# Nanobody substitutions against a Flavobacteriales HPt domain-containing protein

Target, an HPt domain-containing protein from Flavobacteriales: MEMHPRFDQYDAIFGDDPQAYQEFLEALEATLIKSKRNLLEAAAAQDWNVISATRHSLKPTMTLLGAEPVNDLLHQWRPSMSALDPSALDAMLSLVLDAIADKKAKTA

Starting nanobody, numbered sequentially along the chain: QVQLQESGGGLVQAGGSLRLSCVASGRTISNDGMVWFRQAPGKERKFVAAILLEMPESAESVKGRFTISRDNAKNTVHLQMNSLKPEDTAVYYCHSKDLGTGAKYWGKGTQVTVSS

Predicted structure:
């Protein structure tokens, strides 16, 4: 499944202020790096409080970016599962972070 | 006629707190992108915090200290400012953008002065 993060909603808000856009994207990138780390660690520890909270906090951002495969994958994670495989989540979130880095470079 | 009106600024000692409010009239802002900016004397305007849908985001320089929130029932956006430092001294502006029409709105600004 191909995922192509989109920035049209952020362009609508920040597109006429490249400096503010750069600062916002830097902040968003840092937040997503932390969320990714938290999810990967929580998956290994089966910490469902952290999984649930981080999934909830990510959902609007993934929707705005058009990264619904992340939301779909996290929805599949259930406490009844005997083990979680974080590799697809890691790959998808890395792809989103790469897109943000590319957008930052083009906006600078 | 659409207006954004900031309030809650003032003089505060370093380490203190302020809560800024931005009340909109003339339209409902619940689905707008809402942003706080600040501008210190002689400097460029800087991004402080934004809330897009349900996702707040704060600039790295204020992350952990400043929190943006939205109260849709009161058509209001807030900026909670904790652990204030003299470098936070600036005029703070509320900004909204109607994602449907592209229309942009600015408040007049509210002064925040943090004394050491």
């Amino acid at each position: 499944m191909e995922m192509h993060p989109r920035f049209d909603q952020y362009d609508a808000i920040f597109g006429d202020d490249p400096q503010a856009y750069q600062e916002f994207l830097e902040a968003l990138e840092a937040t997503l790096i932390k969320s990714k780390r938290n999810l990967l660690e929580a998956a290994a520890a089966q910490d469902w409080n952290v999984i649930s909270a981080t999934r909830h906090s990510l959902k609007p951002t993934m929707t705005l970016l058009g990264a619904e495969p992340v939301n779909d994958l996290l929805h599949q994670w259930r406490p009844s599962m005997s083990a979680l495989d974080p590799s697809a989540l890691d790959a998808m979130l890395s792809l989103v972070l790469d897109a943000i880095a590319d957008k930052k470079a083009k906006t600078a | 006629q659409v207006q954004l009106q900031e309030s809650g600024g003032g003089l505060v000692q370093a380490g203190g707190s302020l809560r800024l409010s931005c009340v909109a009239s003339g339209r409902t802002i619940s689905n707008d992108g809402m942003v706080w900016f600040r501008q210190a004397p002689g400097k460029e305007r800087k991004f402080v915090a934004a809330i897009l849908l349900e996702m707040p985001e704060s600039a790295e320089s204020v992350k952990g200290r400043f929190t943006i929130s939205r109260d849709n029932a009161k058509n209001t956006v807030h900026l909670q400012m904790n652990s204030l430092k003299p470098e936070d001294t600036a005029v703070y502006y509320c900004h909204s953008k109607d994602l449907g029409t592209g229309a942009k709105y600015w408040g007049k600004g509210t002064q925040v002065t943090v004394s050491s």

Every structure and binding outcome here is a computed prediction, not a measurement.

## Round 1: G33R

With G33R in CDR1, the nanobody is predicted to bind much more weakly than the starting design, the initial baseline. Gly33 only grazes target Ile13, and the arginine variant has no reliable modelled placement. A long, charged side chain may be a poor neighbor for that hydrophobic residue.

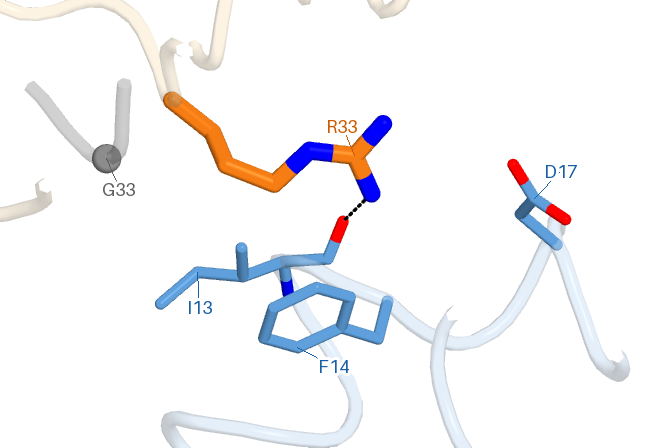
G33R near target Ile13, Phe14 and Asp17, with the old side chain gray, the new one orange and target residues blue. Only one of the repeated predictions is pictured each time, with dashes for its possible hydrogen bonds; the text goes by what most predictions agree on, which may be fewer bonds.

## Round 2: L52K

L52K in CDR2 is predicted to impair binding severely. Leu52 rests against target Tyr10, Ile13 and Phe24, whereas lysine yields no dependable complex. Burying a charge in this hydrophobic patch is probably costly.

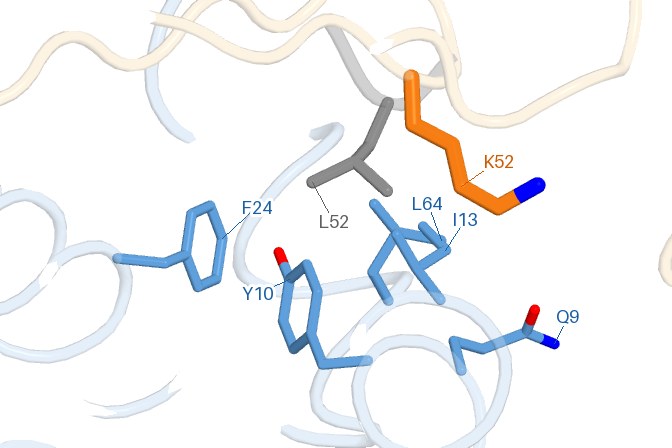
L52K with target Gln9, Tyr10, Ile13, Phe24 and Leu64.

## Round 3: K97L

Predicted affinity is lower with K97L in CDR3. Leucine keeps the lysine's contacts with target Ala12 and Ile13 but cannot hydrogen-bond to the Ala12 backbone. Binder Phe47 also loses its backbone hydrogen bond to target Glu23. Some new packing appears elsewhere, apparently too little to compensate.

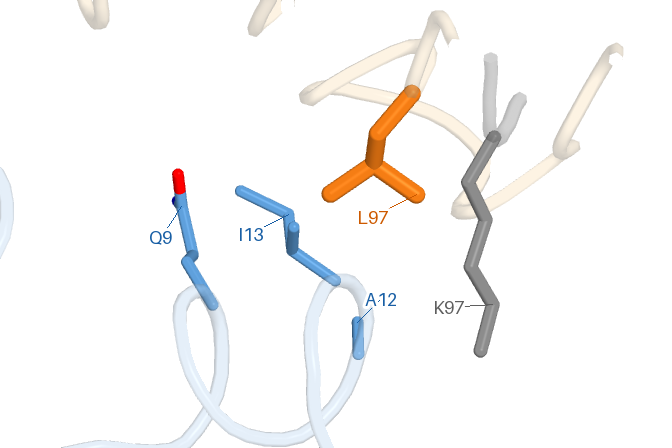
K97L beside target Gln9, Ala12 and Ile13.

## Round 4: L52F

L52F is predicted to improve binding and becomes the baseline. Phenylalanine retains target Tyr10, Ile13 and Phe24 and also reaches Phe14 and Leu64. The broad ring likely fills this hydrophobic patch more completely, outweighing the Ile13 contacts that binder Lys97 and Leu99 give up.

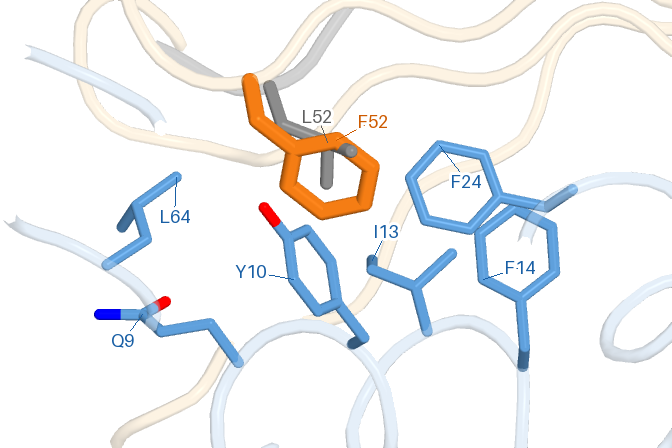
L52F among target Gln9, Tyr10, Ile13, Phe14, Phe24 and Leu64.

## Round 5: E54R and E57K

Together, E54R and E57K in CDR2 are expected to reduce affinity sharply. In the baseline, Glu54 touches target Pro60, while Glu57 lies along target Phe24, Ala27 and Leu28 and hydrogen-bonds to Thr31. The variant cannot be placed with confidence, and the effects of the two charge reversals cannot be separated.

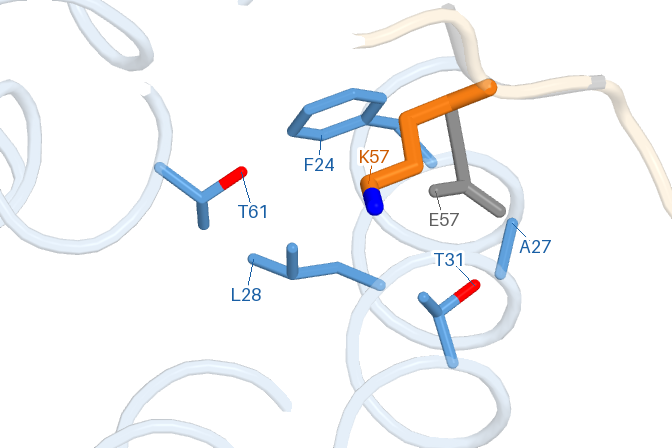
E57K with target Phe24, Ala27, Leu28, Thr31 and Thr61.

## Round 6: G33V

G33V is predicted to diminish binding greatly. Glycine's faint contact with target Ile13 gives way to an uncertain complex. Valine is chemically suited to an isoleucine neighbor, so the contacts do not explain this result.

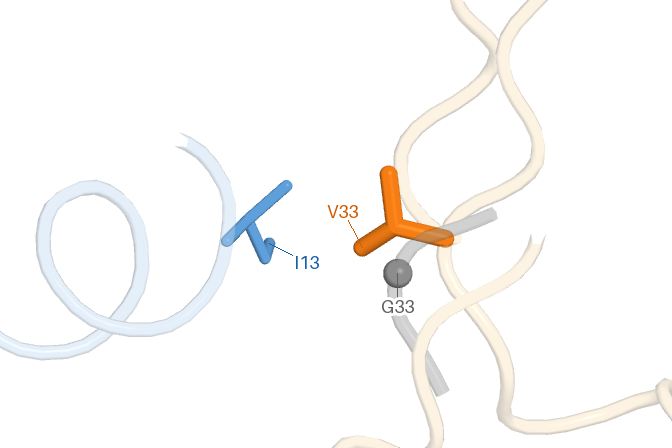
G33V next to target Ile13.

## Round 7: L53D and E57D

Predicted affinity is far lower with the CDR2 pair L53D and E57D, and no convincing binding mode emerges. One substitution puts a charge where Leu53 meets target Pro60 and Leu64. The other shortens the side chain that reaches target Thr31. Either could be responsible.

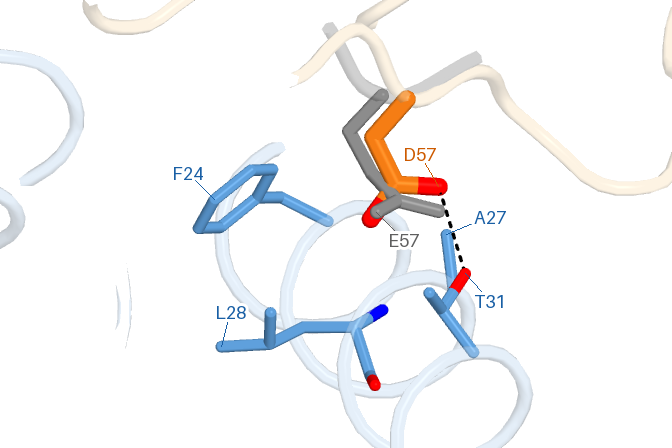
E57D with target Phe24, Ala27, Leu28 and Thr31.

## Round 8: F52M

The F52M variant is predicted to bind far more weakly. Methionine still meets target Tyr10, Ile13 and Phe24 but loses Phe14 and Leu64. Hydrophobicity alone seems insufficient here, since a flexible chain covers less of the patch than the ring does.

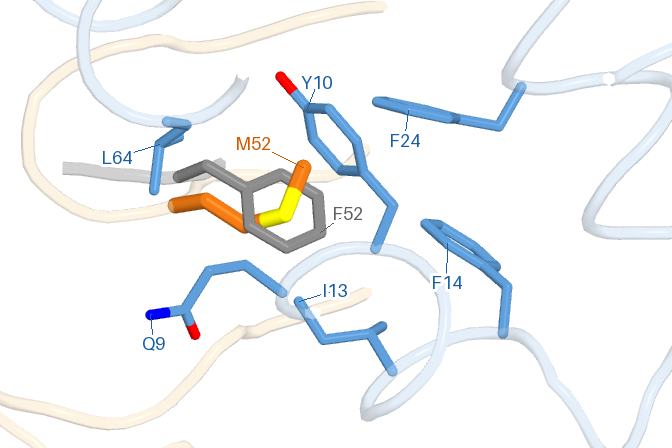
F52M among target Gln9, Tyr10, Ile13, Phe14, Phe24 and Leu64.

## Round 9: E54N and S96D

E54N in CDR2 with S96D in CDR3 leaves predicted affinity about the same, and the baseline stands. Glu54's contact with target Pro60 and Ser96's slight one with Ile13 both lapse, while binder Phe37 gains target Phe14. Neither lost contact appears essential, though opposing effects could cancel.

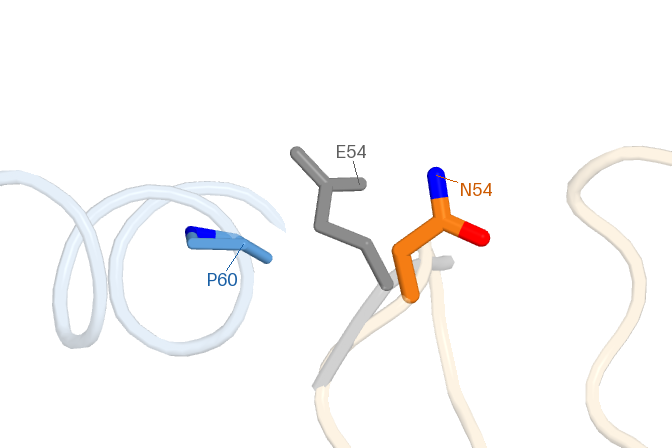
E54N near target Pro60.

## Round 10: S96R

S96R is expected to reduce affinity. Arginine, like serine, only brushes target Ile13, so it adds bulk and charge without finding a partner. The contacts offer no clearer cause.

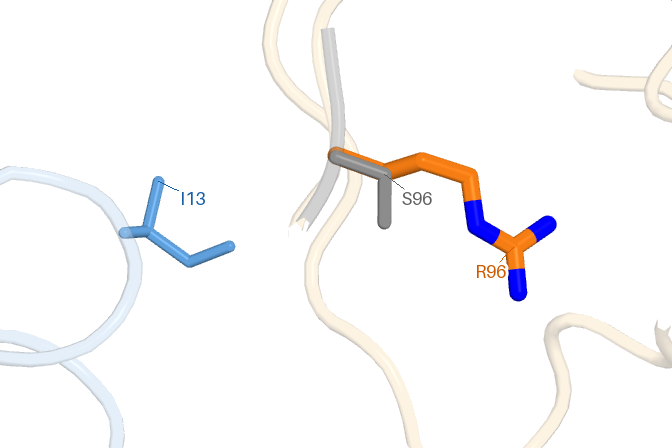
S96R near target Ile13.

## Round 11: E57D

On its own, E57D is predicted to impair binding severely, and the model finds no trustworthy complex. Aspartate keeps the charge but is one methylene shorter, which suggests that glutamate's length is needed to span target Phe24, Ala27 and Leu28 and bond to Thr31. This substitution could by itself account for round 7.

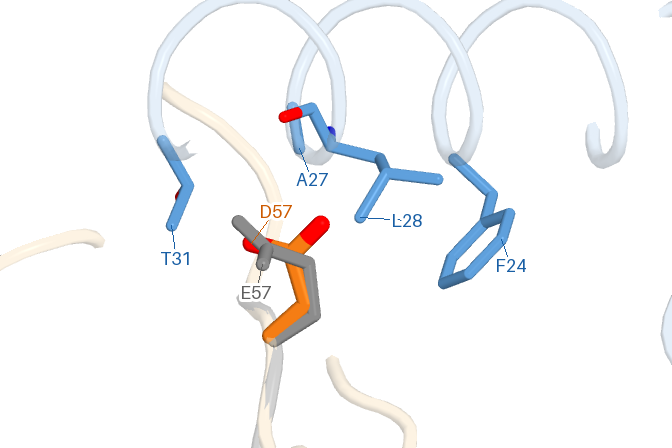
E57D laid onto the earlier design's pose, with target Phe24, Ala27, Leu28 and Thr31.

## Round 12: V35N

Predicted affinity falls steeply with V35N in CDR1. Val35 sits against target Phe14, while the asparagine variant has no well-defined placement. A polar amide is probably a poor replacement for a nonpolar surface facing that ring.

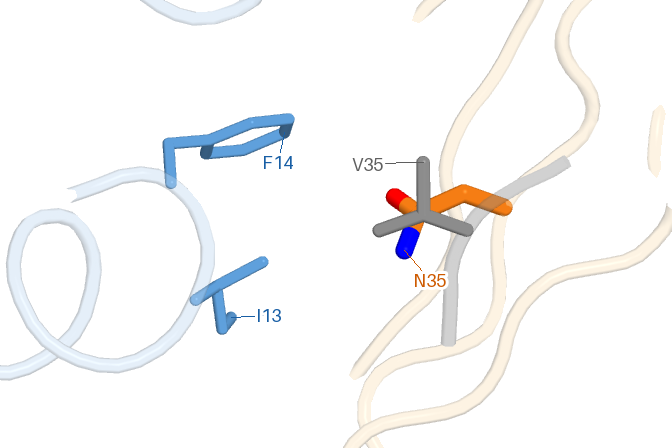
V35N with target Ile13 and Phe14.

## Round 13: K104N

K104N in CDR3 is predicted to diminish binding substantially. Lys104 forms a salt bridge with target Asp16, whereas the shorter, neutral asparagine makes no lasting contact. The nanobody changes position, and its Leu53 leaves target Leu64. The lysine may help set the binder's orientation.

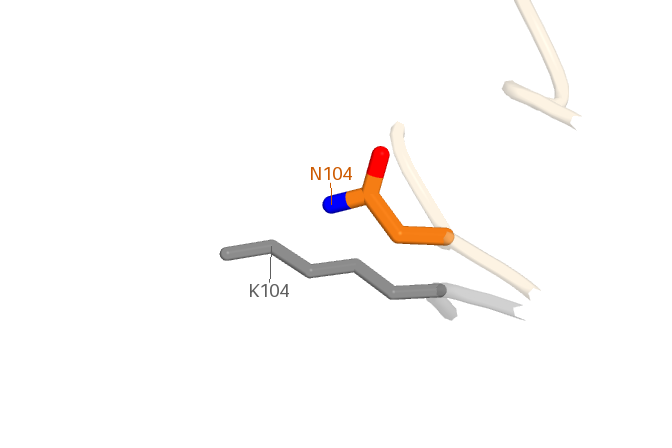
K104N with the old binder laid onto the new pose, where no target residue is close enough to be drawn.

## Round 14: G33D and F52I

With G33D and F52I combined, the nanobody is predicted to bind much more weakly and has no credible modelled orientation. Aspartate brings a charge near target Ile13, and isoleucine removes the ring from the patch around target Phe24. Both are plausible causes, but neither is tested alone.

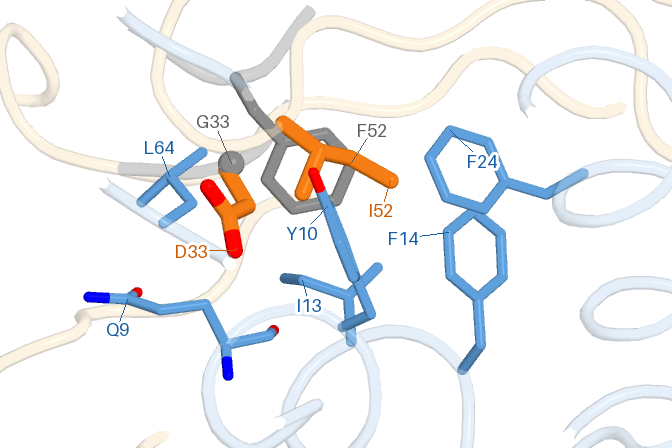
F52I and G33D laid onto the earlier design's pose, with target Gln9, Tyr10, Ile13, Phe14, Phe24 and Leu64.

## Round 15: L53G and P56T

L53G and P56T in CDR2 are together predicted to boost binding, and both join Phe52 in the baseline. Glycine gives up leucine's contacts with target Pro60 and Leu64, and position 56 has no persistent contact before or after. The gains lie nearby: binder Phe52 reaches target Gln9, and binder Met55 meets target Tyr10 and Phe24. A more flexible loop may settle better, though neither substitution can be credited alone.

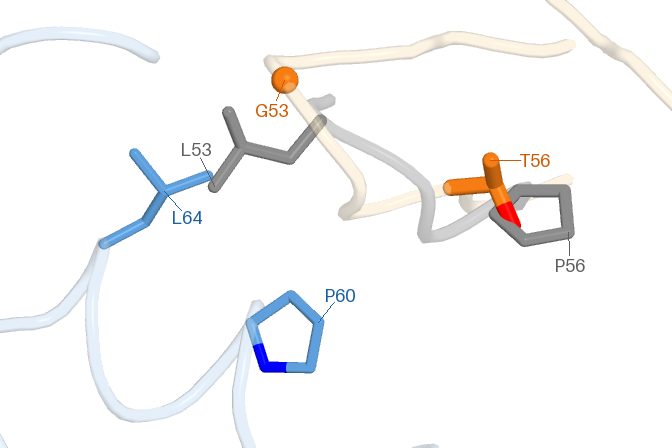
L53G and P56T with target Pro60 and Leu64.

## Round 16: G33I

G33I is expected to enhance affinity and is carried forward. Where glycine only skims target Ile13, isoleucine nestles against both Ile13 and Leu64. The nanobody repositions: its Phe52 trades target Gln9 and Tyr10 for Pro60 and Thr61, and its Lys46 loses a salt bridge to target Glu23.

The contrast with valine in round 6 may reflect isoleucine's extra reach, or room opened by the intervening CDR2 changes. The baselines differ, so these explanations cannot be distinguished.

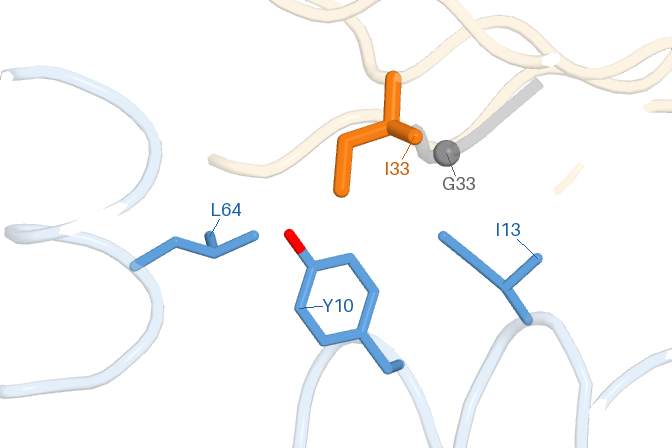
G33I with target Tyr10, Ile13 and Leu64.

## The resulting design

The best design combines G33I, L52F, L53G and P56T, and is predicted to bind far more tightly than the start, with a confidently modelled interface.

Final sequence: QVQLQESGGGLVQAGGSLRLSCVASGRTISNDIMVWFRQAPGKERKFVAAIFGEMTESAESVKGRFTISRDNAKNTVHLQMNSLKPEDTAVYYCHSKDLGTGAKYWGKGTQVTVSS

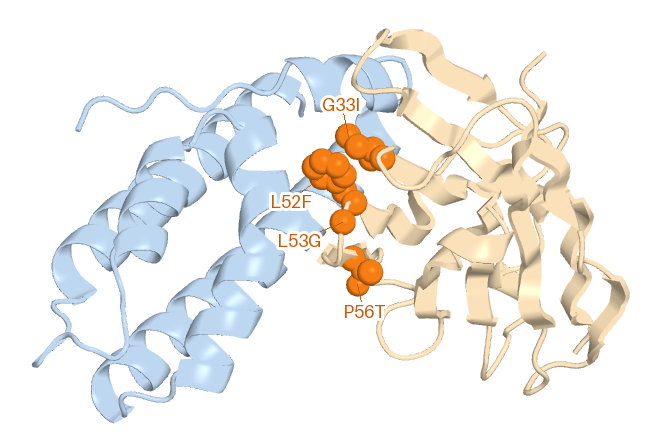
The whole final complex, with the target pale blue, the binder pale orange and side chains that differ from the start as orange spheres.

## What the target wants from a binder

The predictions favor nonpolar coverage of the target's helical face. In the final model, binder Ile33 meets Ile13 and Leu64, Val35 meets Phe14, and the aromatic Phe52 lies against Pro60, Thr61 and Leu64. The framework contributes too, although it is never varied: binder Phe37 and Phe47 cover Phe14 and Ala20, Phe47 extends to Phe24, and Arg45 pairs with Asp17.

Around this core, the models favor long polar side chains that can both pack and hydrogen-bond. Binder Glu57 bonds to target Thr31, and Lys97 and Lys104 are preferred to their tested replacements. In the final pose, these lysines bond to target Gln9 and the Ala12 backbone, respectively. Gly53 and Thr56 are supported as a pair, perhaps for the loop shape they allow.

The predictions argue against lysine or methionine at 52, asparagine at 35, a shorter acid at 57 and arginine at 33 or 96. Hydrophobicity alone does not ensure a gain at 33, so isoleucine there is best kept with the CDR2 sequence in which it was modelled.